Biochemist: The target is an acyl carrier protein from Pseudomonas: MATKTEIKALLASKYGIKEDDILDDTPLSDIMGSDNKLGSYIKDQFDVELSTGELEGASNVDDLAKLLT

The starting antibody Fv, numbered sequentially along each chain, is: VH: QVHLVQSGSELKKPGASVKVSCKASGYTFTELSIKWVRQAPGQGLEWMGWIQTVLNFTAYAQGFTGRFVFSLDTSVDTAFLEISSLKTEDTGIYYCATELVYEDSDEYEYINGLGVWGRGTLVTVSS VL: QSVLTQPPSASGTPGQSVNISCSGSSSNIGDKDVYWYQQLPGTAPKLLIYRNNQRPSGVPDRFSGSKSDTSASLAISGLRSEDEADYYCATLPSILEPGLFGGGTKLTVL

This is the structural model for those sequences.
Amino acid sequence: MATKTEIKALLASKYGIKEDDILDDTPLSDIMGSDNKLGSYIKDQFDVELSTGELEGASNVDDLAKLLT
Amino acid sequence: QVHLVQSGSELKKPGASVKVSCKASGYTFTELSIKWVRQAPGQGLEWMGWIQTVLNFTAYAQGFTGRFVFSLDTSVDTAFLEISSLKTEDTGIYYCATELVYEDSDEYEYINGLGVWGRGTLVTVSS
Amino acid sequence: QSVLTQPPSASGTPGQSVNISCSGSSSNIGDKDVYWYQQLPGTAPKLLIYRNNQRPSGVPDRFSGSKSDTSASLAISGLRSEDEADYYCATLPSILEPGLFGGGTKLTVL
Repeated sequence: MATKTEIKALLASKYGIKEDDILDDTPLSDIMGSDNKLGSYIKDQFDVELSTGELEGASNVDDLAKLLT
Repeated sequence: QVHLVQSGSELKKPGASVKVSCKASGYTFTELSIKWVRQAPGQGLEWMGWIQTVLNFTAYAQGFTGRFVFSLDTSVDTAFLEISSLKTEDTGIYYCATELVYEDSDEYEYINGLGVWGRGTLVTVSS
Repeated sequence: QSVLTQPPSASGTPGQSVNISCSGSSSNIGDKDVYWYQQLPGTAPKLLIYRNNQRPSGVPDRFSGSKSDTSASLAISGLRSEDEADYYCATLPSILEPGLFGGGTKLTVL
């Protein structure tokens, strides 16, 4: 299980944004642009393999946390 | 339905300034970013940068880090592009764009990839 | 210098299929999701394909996208005269990187 704090820390680490600048509703596309490696980062950090459909359905941290909890 | 309304055409002389507006409706303005795209006459599309409404965070593409300023007025759900010290090569159409957003059962769903575009604002800089 | 390269023009006849290529590198295509925009004459761009191969609602299934590690392709089957437009491949801007547009491809339907 991953908390929103842990998800924000992963995004901050991999995409170079300050963790405090990431809100629950910050669009993932603003953080990652068109980068396609988020699924592998999640697998490496949380040992969860999300489907392409699950990743494509998540638009912000709130959505992503629902998938990882 | 998300909708972006841009201000009208501008005719300016070199050295002047211009401020283009992009008014948003049909979504929560504070949850999306506004991207700015330039198209010079007869040319392709070019990313200028973007501004995040929640954080008032801005990013400018290379070549747009000087005379180009993005800003927001959240009280009227409007993004602005200001260009100072206008040059003739600034002539072009300036678009604002954002994610496609639609509501499904009390939730917003997003399609990243600039699904909503303003109609563009023609800025002409001529001596 | 990061560049997405498209042919400047493409053509086909009504009913044919056409592919529009977008060439780059692993870092600007392989590691990225690719987007396609259609720009009809005198209008704003319209999102045609997102995340390599997905169609927004209202885009007919005769438009499809694909990619490899260093290139992307937009396929248009059953060409119609209304498909005559400029087509752009793109990557999106982020905090880490500016976005890219390809140079655009002018499609003529003869």

Structural biologist: All structures and binding changes here are computed predictions, with no measurement to confirm them.

Biochemist: The first candidate is VH F57R + VL D33Y. What do the old residues touch?

Structural biologist: The starting design has no reliable pose, so neither has assignable contacts. The pair is computed to be favorable and becomes the parent. VH Arg57, in CDR-H2, hydrogen bonds to the backbone of target Asp21. VL Tyr33, in CDR-L1, lies against target Ser34 and Asn36 and hydrogen bonds to Ser34 through its backbone. Adding a positive charge and removing a negative one plausibly suits this acidic target, though I cannot separate the two effects.

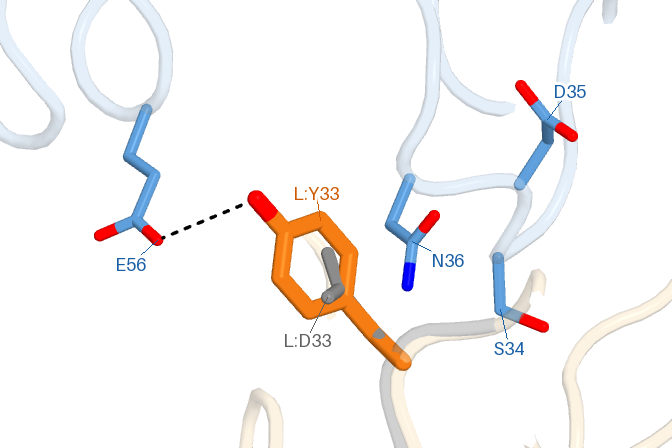
VL D33Y beside target Ser34, Asp35, Asn36 and Glu56, with the old side chain gray, the new one orange and target residues blue. Each close-up shows one of several predicted models, with close polar atoms joined by dashes; the discussion ignores those that don't recur across predictions.

Biochemist: What about VH S33G + VL L92R?

Structural biologist: VH Ser33 hydrogen bonds to target Asp30, while VL Leu92, in CDR-L3, rests on target Ser34 and makes a backbone hydrogen bond to it. Predicted binding is much weaker, with no dependable pose. Glycine lacks the hydroxyl for Asp30, and arginine may fit poorly in the leucine's place. Either could be responsible.

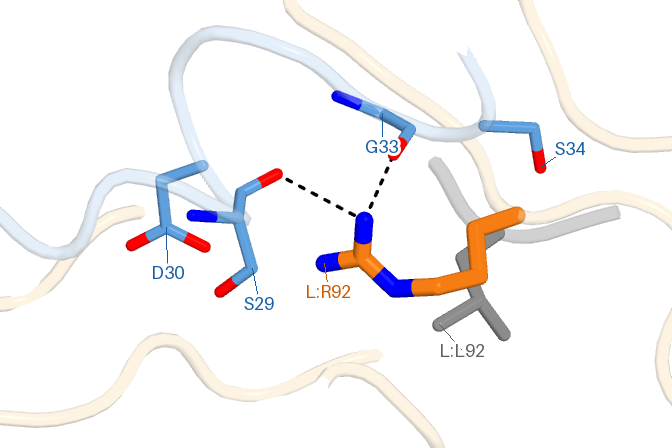
VL L92R with target Ser29, Asp30, Gly33 and Ser34.

Biochemist: And VL D31G + T91S?

Structural biologist: VL Asp31 forms a salt bridge with target Lys37 and pairs backbones with target Asn36. VL Thr91 only grazes target Ser34. The combination is computed to be unfavorable, and the pose becomes uncertain. I suspect the missing salt bridge and a looser loop, although the threonine change may contribute.

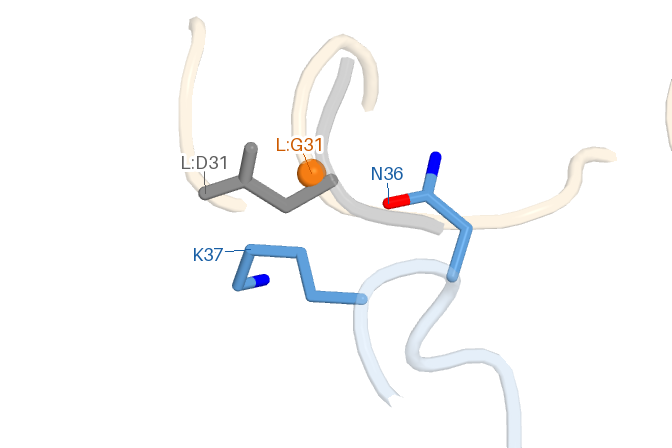
VL D31G near target Asn36 and Lys37.

Biochemist: How does VL K32L + Y33T fare?

Structural biologist: VL Lys32 lies against target Ser34 and makes a backbone hydrogen bond to target Asn36, and VL Tyr33 covers both residues. The candidate loses heavily in predicted binding and has no trustworthy pose. Threonine probably cannot replace the ring's broad surface, and leucine brings a nonpolar group to a polar loop.

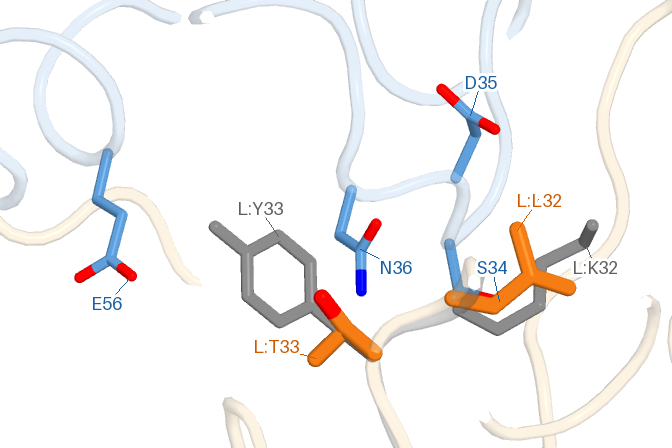
VL K32L + Y33T laid onto the parent's pose, with target Ser34, Asp35, Asn36 and Glu56.

Biochemist: Suppose the only substitution is VL Y33E.

Structural biologist: That replaces the same tyrosine over target Ser34 and Asn36. Predicted binding is weaker, and no pose is well defined. Glutamate removes the ring and brings negative charge near target Asp35, a likely mismatch. The starting design, also lacking a clear pose, has an acid here too.

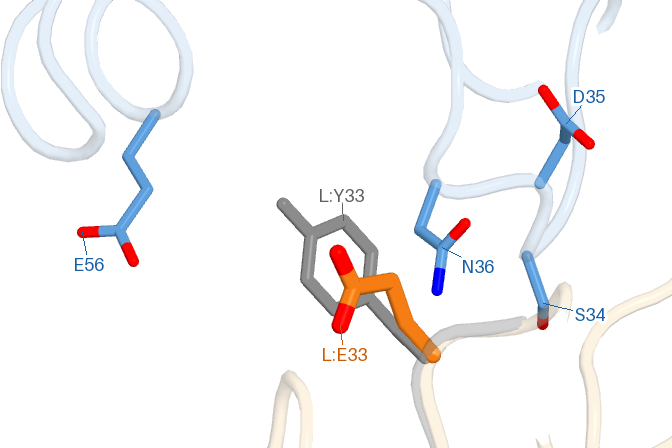
VL Y33E among target Ser34, Asp35, Asn36 and Glu56.

Biochemist: What happens with VL K32G + S94D?

Structural biologist: VL Lys32 contacts target Ser34 and Asn36, while VL Ser94 skims the target from Ser29 to Gly33. This is computed to be strongly unfavorable, without a settled pose. Glycine may leave CDR-L1 too flexible, and the new aspartate could repel target Asp30. The parent stays.

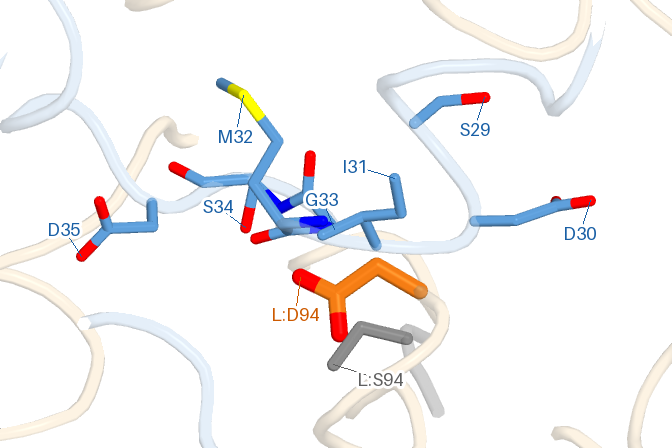
VL S94D laid onto the parent's pose, along target Ser29 through Asp35.

Biochemist: Next is VL R51F + L96I.

Structural biologist: VL Arg51, in CDR-L2, packs against target Glu56 and forms a salt bridge with it. VL Leu96 touches target Gly16. Predicted binding is stronger, so both carry forward. Phe51 still lies on Glu56, and Ile96 meets target Tyr15. VH Gln52 gains contact with target Asp30, while VL Tyr33 loses a backbone hydrogen bond to target Ser34 but keeps its backbone pairing. Better nonpolar packing may outweigh the salt bridge, since exposed ion pairs often contribute little.

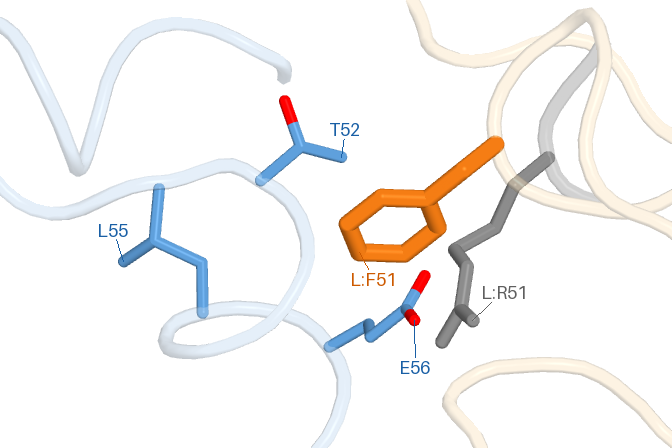
VL R51F beside target Thr52, Leu55 and Glu56.

Biochemist: On that parent, what does VL K32R + F51L do?

Structural biologist: VL Lys32 still meets target Ser34 and Asn36, and VL Phe51 covers target Glu56. The change is computed to be unfavorable. Arg32 keeps the lysine's contacts and adds a salt bridge to target Asp35, but approaches the like charge of target Lys37. Leu51 still touches Glu56. Elsewhere, target Asp30 loses its salt bridge with VH Lys35 and its packing with VH Gln52. Those losses, the repulsion or the smaller residue at VL 51 could outweigh the new ion pair.

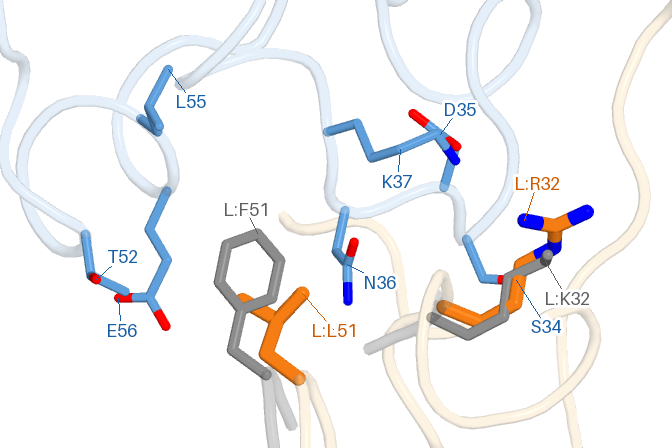
VL K32R + F51L with target Ser34 through Lys37, Thr52, Leu55 and Glu56.

Biochemist: And VL K32L by itself?

Structural biologist: It replaces the lysine lying against target Ser34 and Asn36. Predicted binding is far weaker, and the pose is no longer reliable. This time the loss belongs to one substitution, suggesting that a branched nonpolar side chain is ill suited to this polar loop.

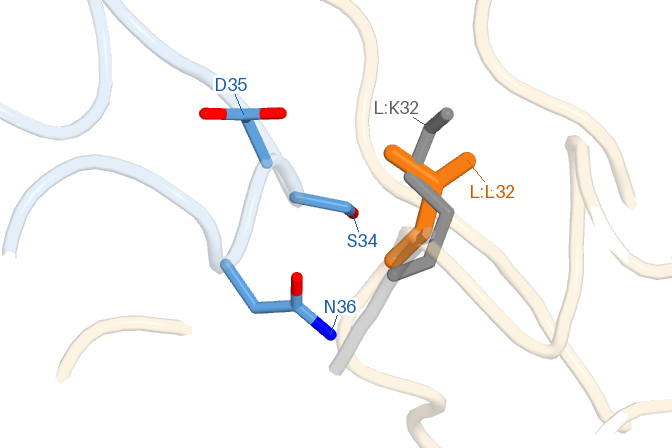
VL K32L next to target Ser34, Asp35 and Asn36.

Biochemist: What about VH E99T + VL L92T?

Structural biologist: VH Glu99, in CDR-H3, hydrogen bonds to target Ser29, though it sits near the like charge of target Asp30. VL Leu92 rests on target Ser34. The pair is computed to be very unfavorable, leaving no convincing pose. Any relief of repulsion seems insufficient: threonine may be too short to reach Ser29 from VH, or to cover Ser34 from VL.

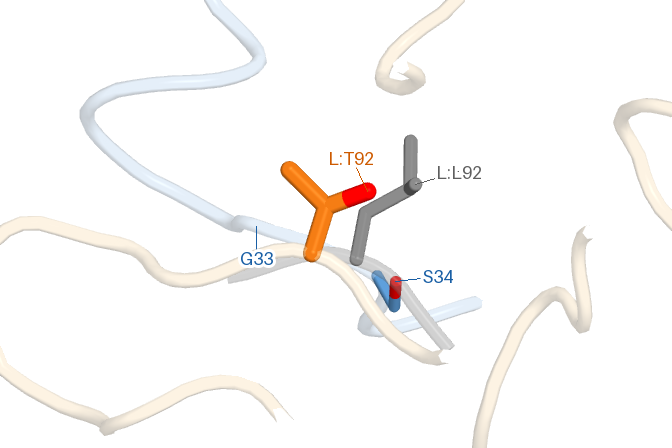
VL L92T beside target Gly33 and Ser34.

Biochemist: Take VL Y33F + S94A + I96V.

Structural biologist: VL Tyr33 now spans target Ser34, Asp35 and Asn36. VL Ser94 brushes target Ser29 through Gly33, and VL Ile96 meets target Tyr15. Predicted binding is essentially unchanged, and the parent is kept. Phe33 reproduces the tyrosine's contacts, Ala94 remains marginal, and Val96 only grazes target Tyr15 through Ile17. The hydroxyls at VL 33 and 94 appear dispensable.

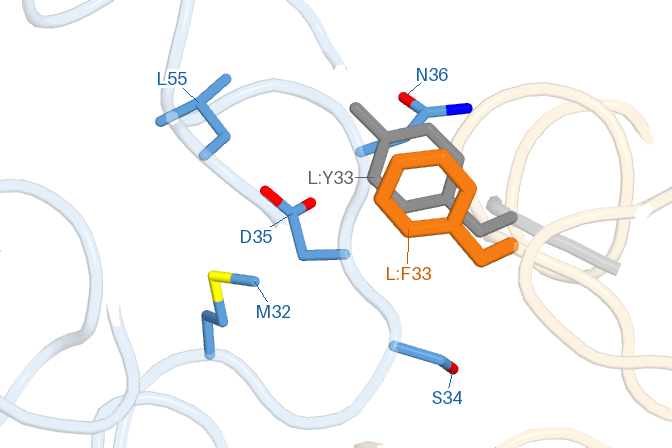
VL Y33F with target Met32, Ser34, Asp35, Asn36 and Leu55.

Biochemist: How about VL Y33R + I96V?

Structural biologist: Again these replace the ring over target Ser34 through Asn36 and the isoleucine on target Tyr15. Here predicted binding is weaker. Arg33 keeps the backbone pairing and packing on Ser34 and Asn36, but not on Asp35, and Val96 again makes only glancing contact. VL Lys32 loses its hydrogen bond to Asn36, and VH Gln52 its packing on target Asp30. Since the previous candidate tolerates valine, losing the ring is the likelier cause.

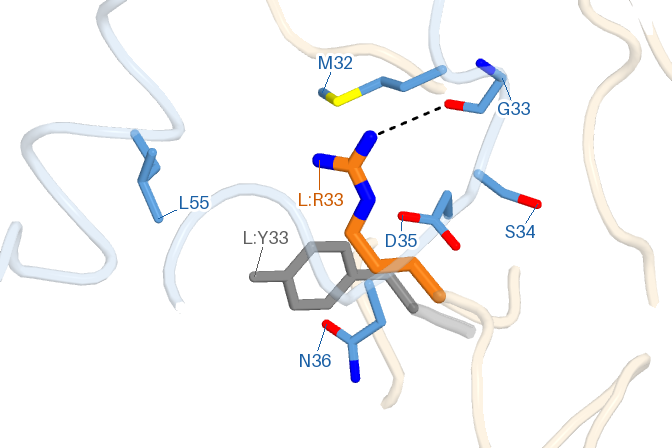
VL Y33R near target Met32 through Asn36 and Leu55.

Biochemist: What does VH E31R do?

Structural biologist: VH Glu31, in CDR-H1, hardly reaches target Pro27. The substitution is computed to be favorable and joins the parent. Arg31 hydrogen bonds to target Ser59, although VH Gln52 stops packing on target Asp30. A long, positive hydrogen bond donor probably suits this edge, near target Asp63, better than an acid does.

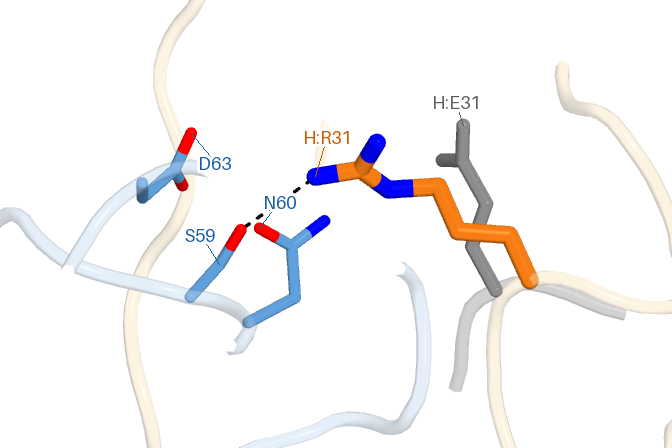
VH E31R with target Ser59, Asn60 and Asp63.

Biochemist: And VL K32H + Q54K + I95F?

Structural biologist: VL Lys32 contacts target Ser34 and Asn36, and VL Gln54 just brushes target Glu56. VL Ile95 packs against target Ile17 and Asp30, pairing backbones with the latter. Together they give stronger predicted binding, and all are retained. His32 stays on Ser34 without the Asn36 hydrogen bond. Lys54 forms a salt bridge with Glu56, and Phe95 keeps the old contacts while extending to target Ile31. VH Arg57 also settles against target Asp21. The ion pair and larger nonpolar surface are plausible gains, but none of the substitutions is isolated.

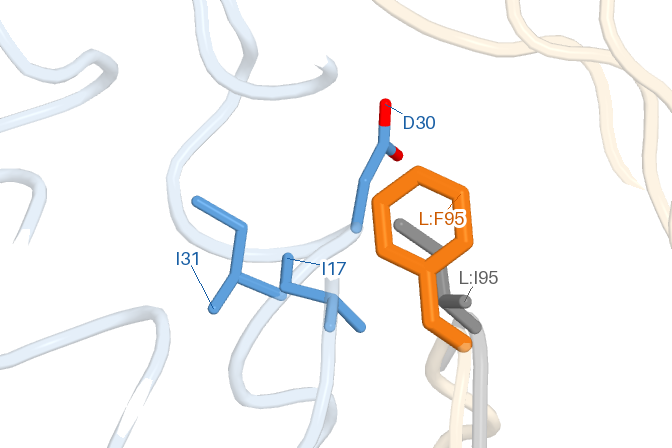
VL I95F against target Ile17, Asp30 and Ile31.

Biochemist: What comes of VH L32H + T58I?

Structural biologist: VH Leu32 only skims target Pro27, and VH Thr58 has no persistent target contact. The pair is computed to be about neutral, so the parent stands. The new residues are equally peripheral. VL His32 gains a hydrogen bond to target Ser34, but VL Phe95 loses its contacts with target Asp30 and Ile31, and VH Glu99 comes near Asp30. The contacts do not explain these distant shifts.

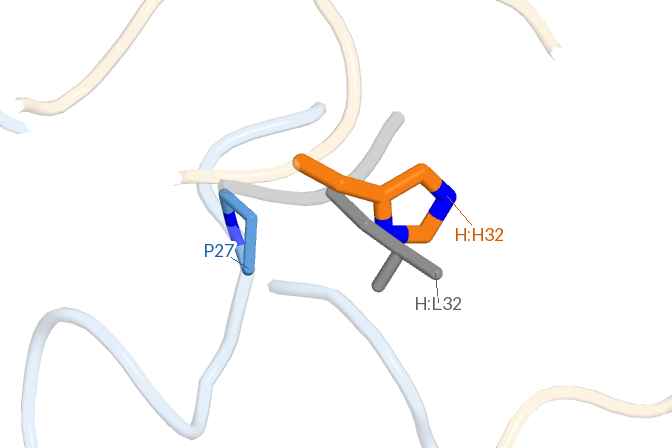
VH L32H near target Pro27.

Biochemist: Which design is best overall?

Structural biologist: The one carrying VH E31R + F57R and VL K32H + D33Y + R51F + Q54K + I95F + L96I. It has a confident pose and far stronger predicted binding than the start: VH: QVHLVQSGSELKKPGASVKVSCKASGYTFTRLSIKWVRQAPGQGLEWMGWIQTVLNRTAYAQGFTGRFVFSLDTSVDTAFLEISSLKTEDTGIYYCATELVYEDSDEYEYINGLGVWGRGTLVTVSS VL: QSVLTQPPSASGTPGQSVNISCSGSSSNIGDHYVYWYQQLPGTAPKLLIYFNNKRPSGVPDRFSGSKSDTSASLAISGLRSEDEADYYCATLPSFIEPGLFGGGTKLTVL

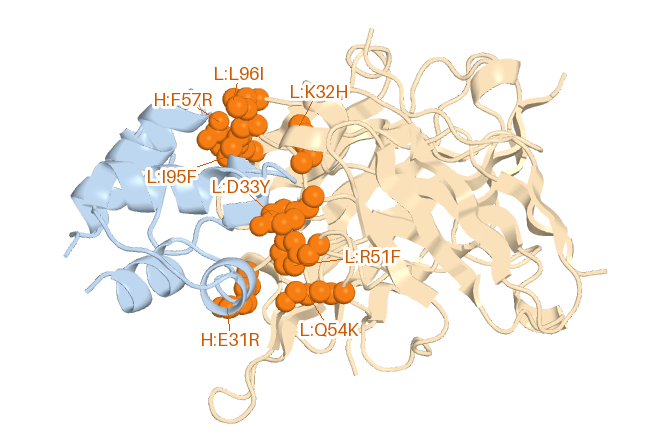
The whole final complex, with the target pale blue, the binder pale orange and side chains that differ from the start as orange spheres.

Biochemist: So what does this target want from a binder?

Structural biologist: The predictions favor a close fit to the target's Ser34 to Asn36 loop, using backbone hydrogen bonds from VL 30, 31, 33 and 92. That goes with an aromatic ring at VL 33, lysine or histidine at VL 32, and retention of VL Asp31 and Leu92. Target Asp30 takes hydrogen bonds from VH Ser33 and Gln52 and packing from VH Trp50, while VH Glu99 engages target Ser29.

They also favor nonpolar side chains at VL 95 against target Ile17 and Ile31, VL 96 against target Tyr15, and VL 51 against target Glu56. Positive residues suit the surrounding acids: in the final model, VH Arg31 pairs with target Asp63, VH Arg57 with target Asp21, and VL Lys54 with target Glu56.

Avoid leucine at VL 32 and acids at VL 33. On evidence from combined substitutions, be wary of other nonaromatic residues at VL 33, glycine at contact positions, an acid at VL 94, and arginine at VL 32 or 92. Even on this acidic target, positive charge is predicted to help only where it fits.